# Reshaping a minibinder against a Kordiimonas alkylhydroperoxidase family enzyme

The target was an alkylhydroperoxidase family enzyme from Kordiimonas, containing a CxxC motif; the sequence shown may be one domain of it.

Target sequence: MFASLVAPITPPYDADTEALLKKWMPPGAPFEPLSLFRTLAQTPDLMSAMLPLGAYFLGGQSPLTVRLREILILRTCTNSGCGYEWGIHATAFGTAANLSADDIHALHRKGADDDRWTAAEAAAIRLCDALCAGQTADEATKAEARAHFDKECLLAITVLTGWYQTVAKVANTCCDGPEAWAGGFPKAAE

The site included a proline-rich loop at M25–F31, the region around L58–Q61, a largely helical stretch from A90 to R109, and the loop residue W181. The binder had 65 residues and initially could not be placed reliably on the target.

Starting binder: DLDPAFYEYMLSFYGLFYAMAWLNPSPELREKVKKMFSKLTPEEQKEVLELGEKIAKRIKELKAQ

The two are predicted to dock like this:
Amino acid sequence: MFASLVAPITPPYDADTEALLKKWMPPGAPFEPLSLFRTLAQTPDLMSAMLPLGAYFLGGQSPLTVRLREILILRTCTNSGCGYEWGIHATAFGTAANLSADDIHALHRKGADDDRWTAAEAAAIRLCDALCAGQTADEATKAEARAHFDKECLLAITVLTGWYQTVAKVANTCCDGPEAWAGGFPKAAE
Amino acid sequence: DLDPAFYEYMLSFYGLFYAMAWLNPSPELREKVKKMFSKLTPEEQKEVLELGEKIAKRIKELKAQ
Repeated sequence: MFASLVAPITPPYDADTEALLKKWMPPGAPFEPLSLFRTLAQTPDLMSAMLPLGAYFLGGQSPLTVRLREILILRTCTNSGCGYEWGIHATAFGTAANLSADDIHALHRKGADDDRWTAAEAAAIRLCDALCAGQTADEATKAEARAHFDKECLLAITVLTGWYQTVAKVANTCCDGPEAWAGGFPKAAE
Repeated sequence: DLDPAFYEYMLSFYGLFYAMAWLNPSPELREKVKKMFSKLTPEEQKEVLELGEKIAKRIKELKAQ
């Protein structure tokens, strides 16, 4: 049985907590705030410091395209064993990212080892894998990434990878399963 | 009222809510989504409908795998 390190809160919320949760959920959402947010709302100053970085990556100021961003988020979630966040992004953002279900499946299972990715996408996936497996990437992986991306994108990829590893740690340790509408990782192919 | 940095994020979630109303027979969910949808501009409605149809297909595909 899963036991949360710190369990997500459930309603009723006090007024300050409710306001904080509503700030980060779409107006009119038909379900409770995300378990991730209901976890972090228990440390509101930390939540308020963290979520603007998430907003930066998901908004128009990021140098990363929606497609590349979601590739890297999904791959980071795979590398981190985080079905919770993977499911949210596969379900809610895969279409907007122009990623088919087959693309998402291949990304999860094979990473860059598939012909569907552009050279730039494959380079980014390999950089993501290296950063997730250790603290840095070898010289060949860095050189490949530099051939495809400018410094602003390279830094965004690096920070995004670490950011979603942080999200994964909170979700894996505290959240009790995926959002009902999202599900988790795909079943193993057999 | 929407933070412009979140605009694309919110449209994706609105598409998801529309898809859930299509796939679920819950009258309560459908009414909430109808109210949400009516507050969008015609251009947003078009985008949300297109996203919602694709997301509904995606949900079926992901659950089947």

All structures and binding outcomes described here were computed rather than measured.

## 1. F6W/F17Y/M20G

F6W/F17Y/M20G was predicted to render the binder less potent than the starting design. Neither had a dependable pose, so contacts could not explain the difference. Glycine at position 20 may have loosened the binder's first helix, but its effect was not isolated. The starting design was kept.

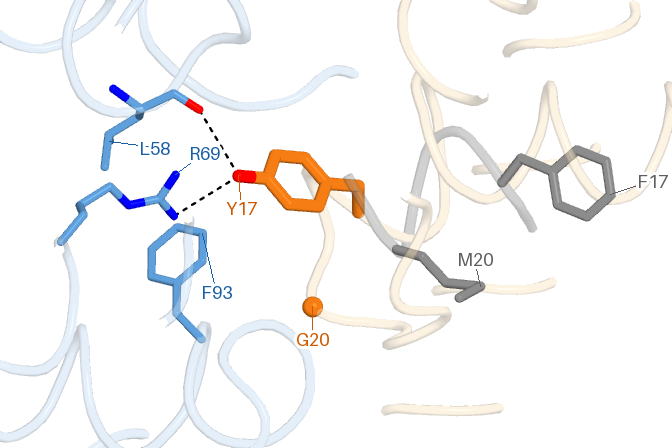
F17Y/M20G near target L58, R69 and F93, with the old binder laid onto the new pose, old side chains in gray, new ones in orange and target residues in blue. Only one of the repeated predictions is pictured each time, with dashes for its possible hydrogen bonds; the discussion ignores those that don't recur across predictions.

## 2. F17W/L51D/L62Y

When F17W/L51D/L62Y was applied, predicted binding went down. The replacements enlarged a ring in the binder's first helix and exchanged two leucines in its third for a charged and an aromatic residue. Placement remained uncertain, leaving the cause unknown, and the mutant was dropped.

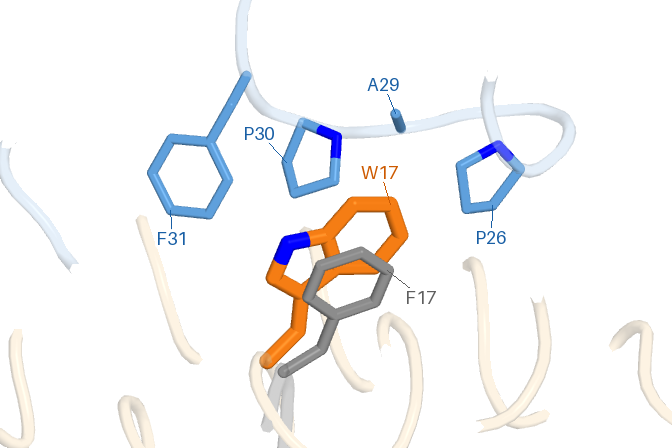
F17W beside target P26, A29, P30 and F31.

## 3. E8Q

E8Q likely left complex formation about the same, according to the prediction. It removed a negative charge from the binder's first helix, and the new glutamine only grazed target A96. The starting design remained the best design so far.

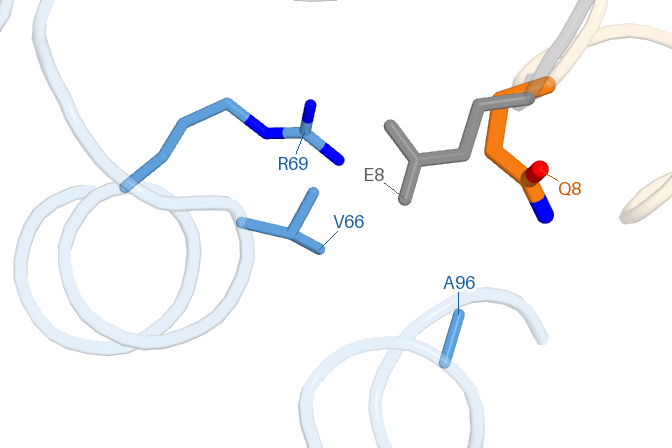
E8Q with target V66, R69 and A96.

## 4. Q65I

Introducing Q65I increased the binder's predicted affinity. Its last residue, previously a glutamine with no reliable placement, now rested against target H105. A nonpolar side chain can cover the face of a histidine ring, which may have helped anchor this end of the binder. Q65I was carried forward.

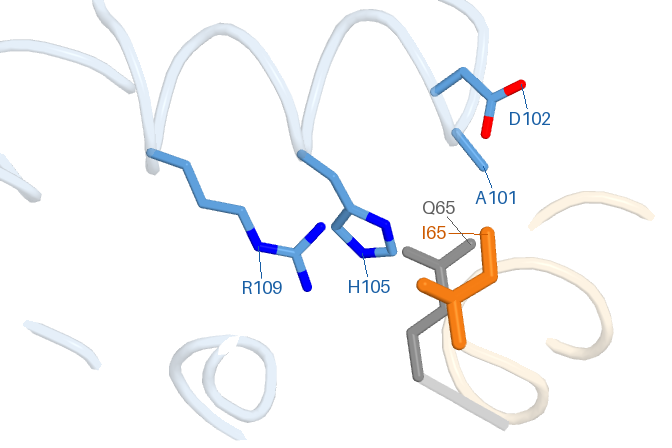
Q65I near target A101, D102, H105 and R109.

## 5. F6N/L29K/I55K

F6N/L29K/I55K was predicted to make the binder far less potent than the best design so far. Binder F6 had lain against target L51 and A55, binder L29 against target P30, and binder I55 had skimmed target T91, A92 and T95. The mutant no longer docked convincingly. Replacing three hydrophobic side chains with polar or charged ones plausibly cost packing, though none could be blamed alone. All were discarded.

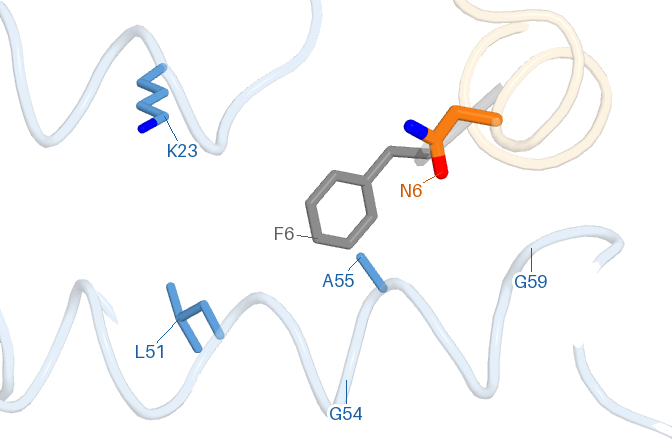
F6N with target K23, L51, G54, A55 and G59.

## 6. D1A/F6V/Y14F

With D1A/F6V/Y14F applied, computed binding went down, and the pose became uncertain. Binder D1 had made no lasting contact, while F6 had met target L51 and A55. Binder Y14 had touched target P26 and hydrogen-bonded to the P27 backbone, which a phenylalanine side chain cannot do. Either the missing hydroxyl or the smaller valine could have mattered. The mutant was set aside.

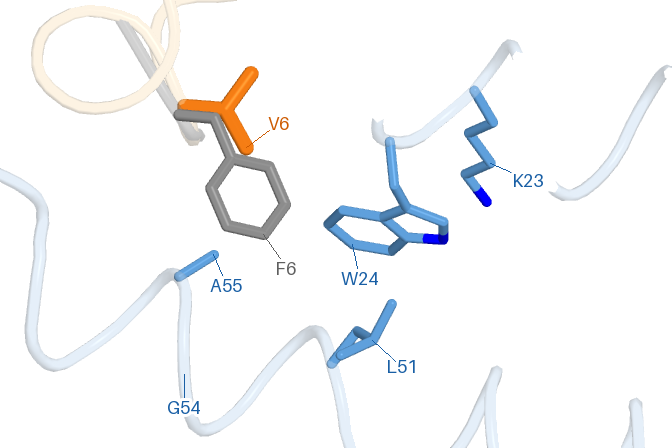
F6V near target K23, W24, L51, G54 and A55.

## 7. R58Q

R58Q likely favored complex formation, as modelled, and was retained. In the binder's third helix, glutamine preserved arginine's hydrogen bond to the target L99 backbone and its contact with S100, while giving up A101. Binder L51 and I55 gained packing against target T95, as did binder F17 against target P26. The shorter, neutral side chain may have let the helix settle closer.

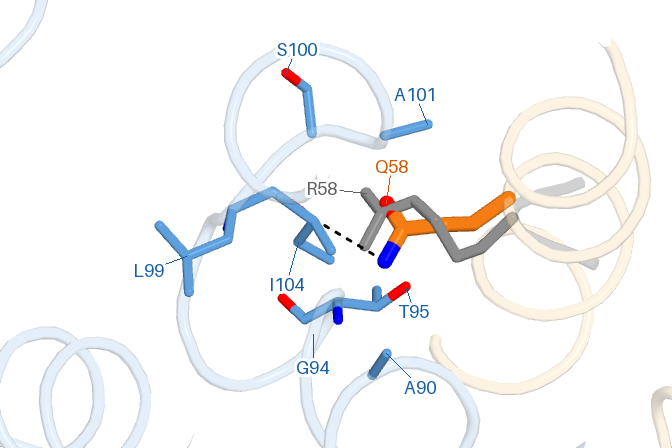
R58Q among target T95, L99, S100 and A101.

## 8. L16F

Introducing L16F decreased predicted affinity. Leucine in the binder's first helix had contacted target W181; phenylalanine also reached T91 and A92. Binder Q58 gained a hydrogen bond to target T95, but binder M10 lost target M25. The extra contacts did not explain the decline, although the bulky ring may have shifted the helix. Leucine stayed.

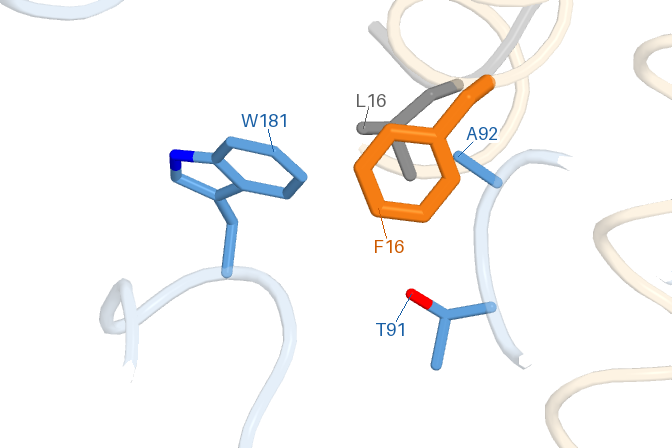
L16F beside target T91, A92 and W181.

## 9. E8Q

E8Q, now on the R58Q/Q65I background, was predicted to leave the binder about equally potent. Neither glutamate nor glutamine held a lasting contact with the target, suggesting that this charge mattered little to the interface. The replacement was not kept.

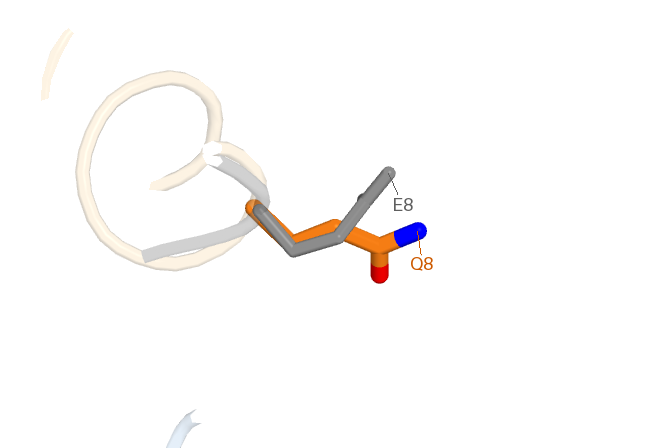
E8Q, with no target residue close enough to be drawn.

## 10. F6N/F17Y/M20L

When F6N/F17Y/M20L was applied, modelled binding went up. Binder F6 had leaned on target W24 and A55, whereas N6 merely brushed A55. Binder Y17 kept phenylalanine's contacts with target P26, A29, P30 and F31, and binder L20 kept methionine's with target F31 and W181. Binder M10 lost target M25.

These contacts offered no clear reason for the gain. F6N and F17Y had each appeared in a poorer mutant, showing why a group's result cannot be assigned to every member. All three replacements went forward.

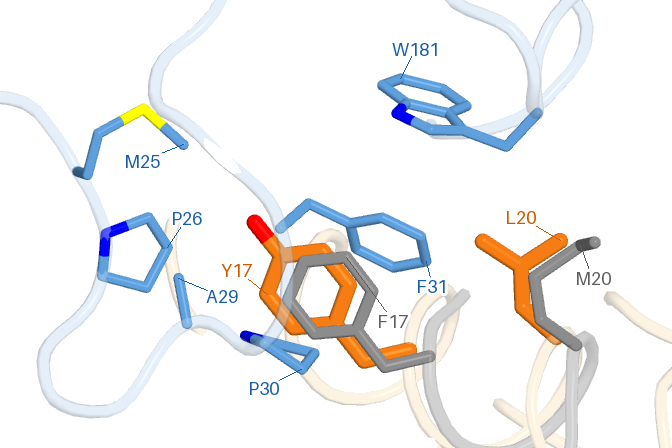
F17Y/M20L against target P26, A29, P30, F31 and W181.

## 11. L62I

L62I likely disfavored complex formation, by the prediction. Leucine in the binder's third helix had nestled among target A90, A101 and I104. Isoleucine lost I104, and binder F13 lost target W181. New hydrogen bonds, from the I62 backbone to target H105 and from binder Q58 to target T95, apparently did not compensate. Branching nearer the backbone may have suited this hydrophobic patch less well, and leucine was kept.

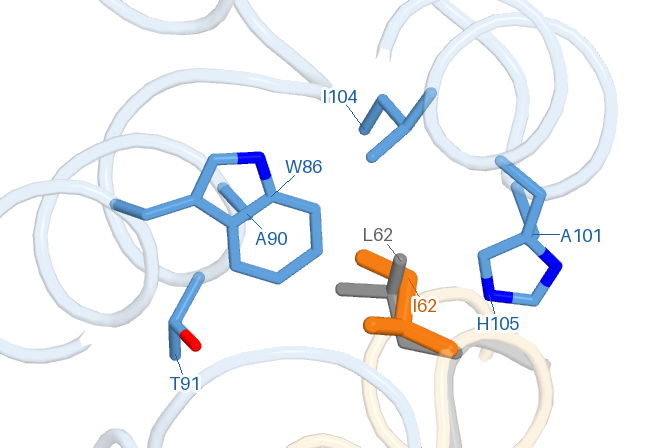
L62I among target A90, A101, I104 and H105.

## 12. I55T

Introducing I55T left predicted affinity essentially unchanged. This third-helix position traded packing against target T95 for a hydrogen bond to it. Binder Q58 gained contact with target G94 and hydrogen bonds to the T95 backbone and side chain, while binder L51 lost its packing there. Polar gains may have balanced nonpolar losses. The best design so far stood.

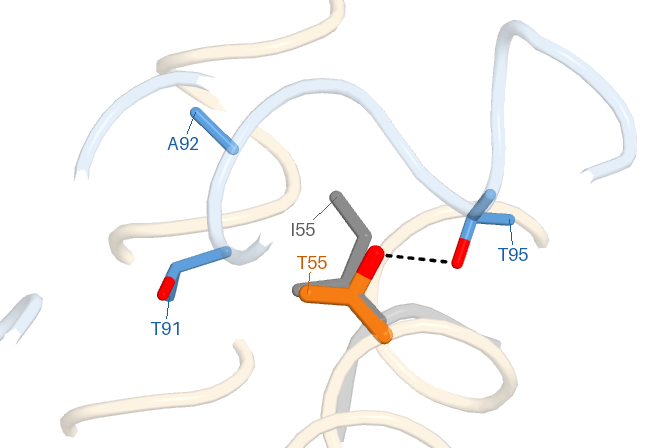
I55T near target T91, A92 and T95.

## 13. L29F

L29F was predicted to render the binder about as potent as before. In its second helix, leucine had touched target P30 and F31, whereas phenylalanine met only P30. Binder S12, F13 and Y14 also lost packing with target F93, W181 and P26, respectively. Why these losses cost so little was unclear. L29F was not adopted.

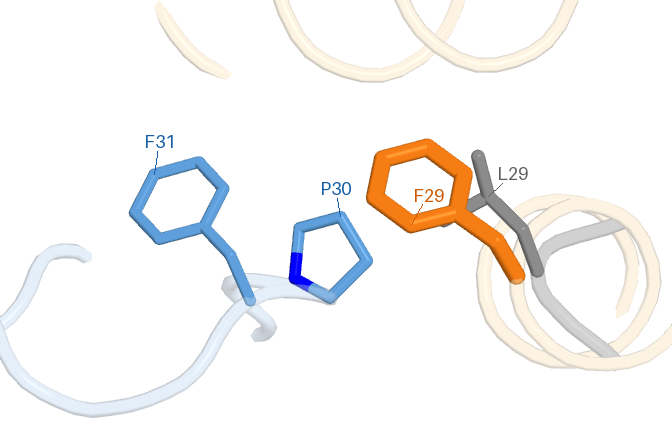
L29F beside target P30 and F31.

## 14. A5E/F13M/I55T

With A5E/F13M/I55T applied, predicted binding went up. Binder A5, in a loop, had only skirted target A55, G59 and G60; E5 formed a backbone-to-backbone hydrogen bond with G60. In the first helix, M13 retained phenylalanine's contacts with target P26 and F93 but not W181. Binder T55 again exchanged packing for a hydrogen bond to target T95, and binder Q58 again gained its links to target G94 and T95.

Since I55T alone had been neutral, the gain probably involved A5E, F13M or their combination with it. All three were carried forward.

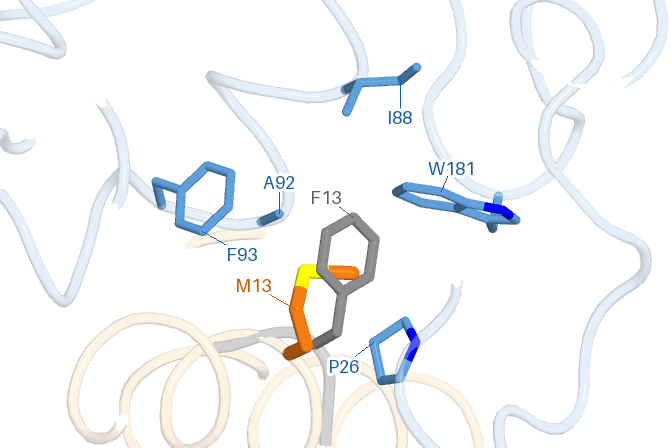
F13M among target P26, I88, A92, F93 and W181.

## 15. Y17F

Y17F was predicted to disfavor complex formation strongly. The ring still lay against target P26, A29, P30 and F31 and added M25, while binder Y9 gained target W24. However, binder M10 lost target P27, binder M13 lost target F93, and binder Y14 lost its hydrogen bond to the P27 backbone.

This replacement isolated the tyrosine hydroxyl. It had shown no hydrogen bond to the target, so it may have acted indirectly by positioning the first helix. Tyrosine stayed.

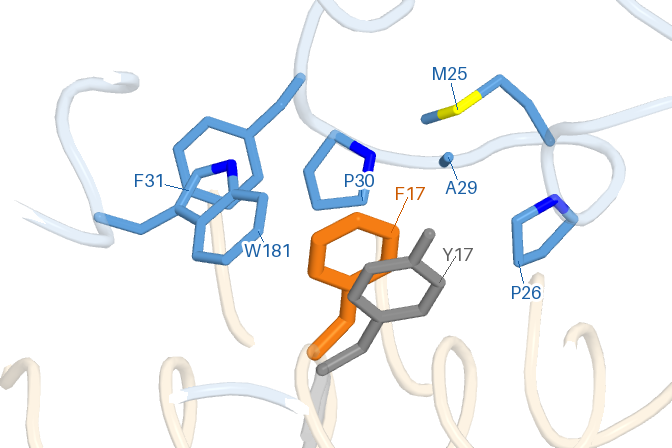
Y17F with target M25, P26, A29, P30, F31 and W181.

## 16. Y9W/K32V/Q58T

Introducing Y9W/K32V/Q58T greatly decreased predicted affinity. Binder W9 kept tyrosine's contacts with target L58 and F93, adding W24, L34, F37 and a hydrogen bond to the W24 backbone. Binder V32, like lysine, touched target P30. Binder T58 still hydrogen-bonded to target T95 but lost glutamine's contact with G94 and its bonds to the T95 and L99 backbones.

Binder Y14 also lost its bond to target P27, and binder L51 its packing against target T95. Threonine may have been too short, or tryptophan disruptively large; the mutant could not distinguish these possibilities and was dropped.

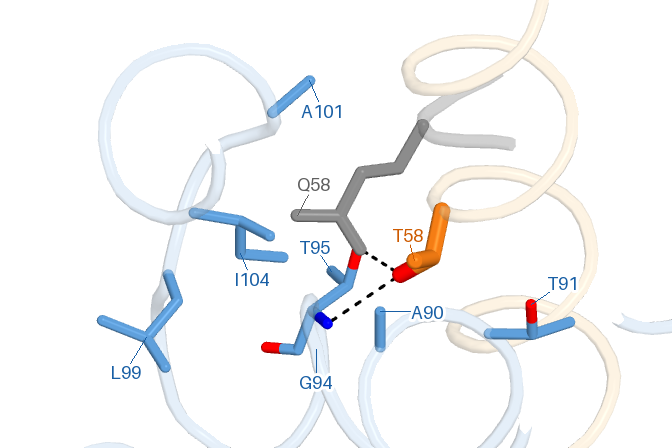
Q58T near target G94, T95 and L99.

## What the target wanted from a binder

The best design overall was mutant 14, predicted to bind far better than the start and with a confidently modelled interface. It carried A5E/F6N/F13M/F17Y/M20L/I55T/R58Q/Q65I.

Final binder: DLDPENYEYMLSMYGLYYALAWLNPSPELREKVKKMFSKLTPEEQKEVLELGEKTAKQIKELKAI

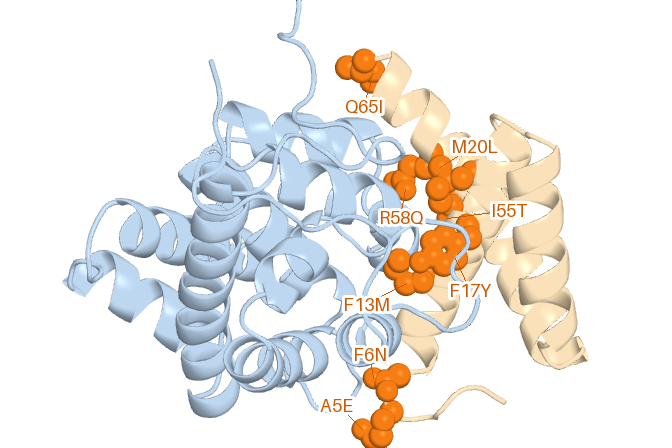
The final complex, with the target in pale blue, the binder in pale orange and side chains that differ from the start as orange spheres.

The predictions favored a first helix rich in aromatic and nonpolar side chains. Binder M10, M13, Y14 and Y17 covered the target's proline-rich loop, supported by L29, K32 and V33 from the second helix. Tyrosine over phenylalanine at position 17 was the strongest isolated preference. Binder Y9, S12 and M13 met target F93, while binder L16 and L20 met target W181.

Along the third helix, the predictions favored glutamine at 58, reaching the target backbone at T95 and L99, and leucine at 62, fitting against target A90, A101 and I104. Binder position 55 accepted either isoleucine or threonine, and a terminal isoleucine suited target H105.

The single replacements to avoid were Y17F, L16F and L62I. Shortening binder Q58, enlarging Y9, removing the Y14 hydroxyl or adding charge at 29, 51 or 55 also looked unfavorable, although each was tested only in combination. Additional contacts alone did not ensure better predicted binding.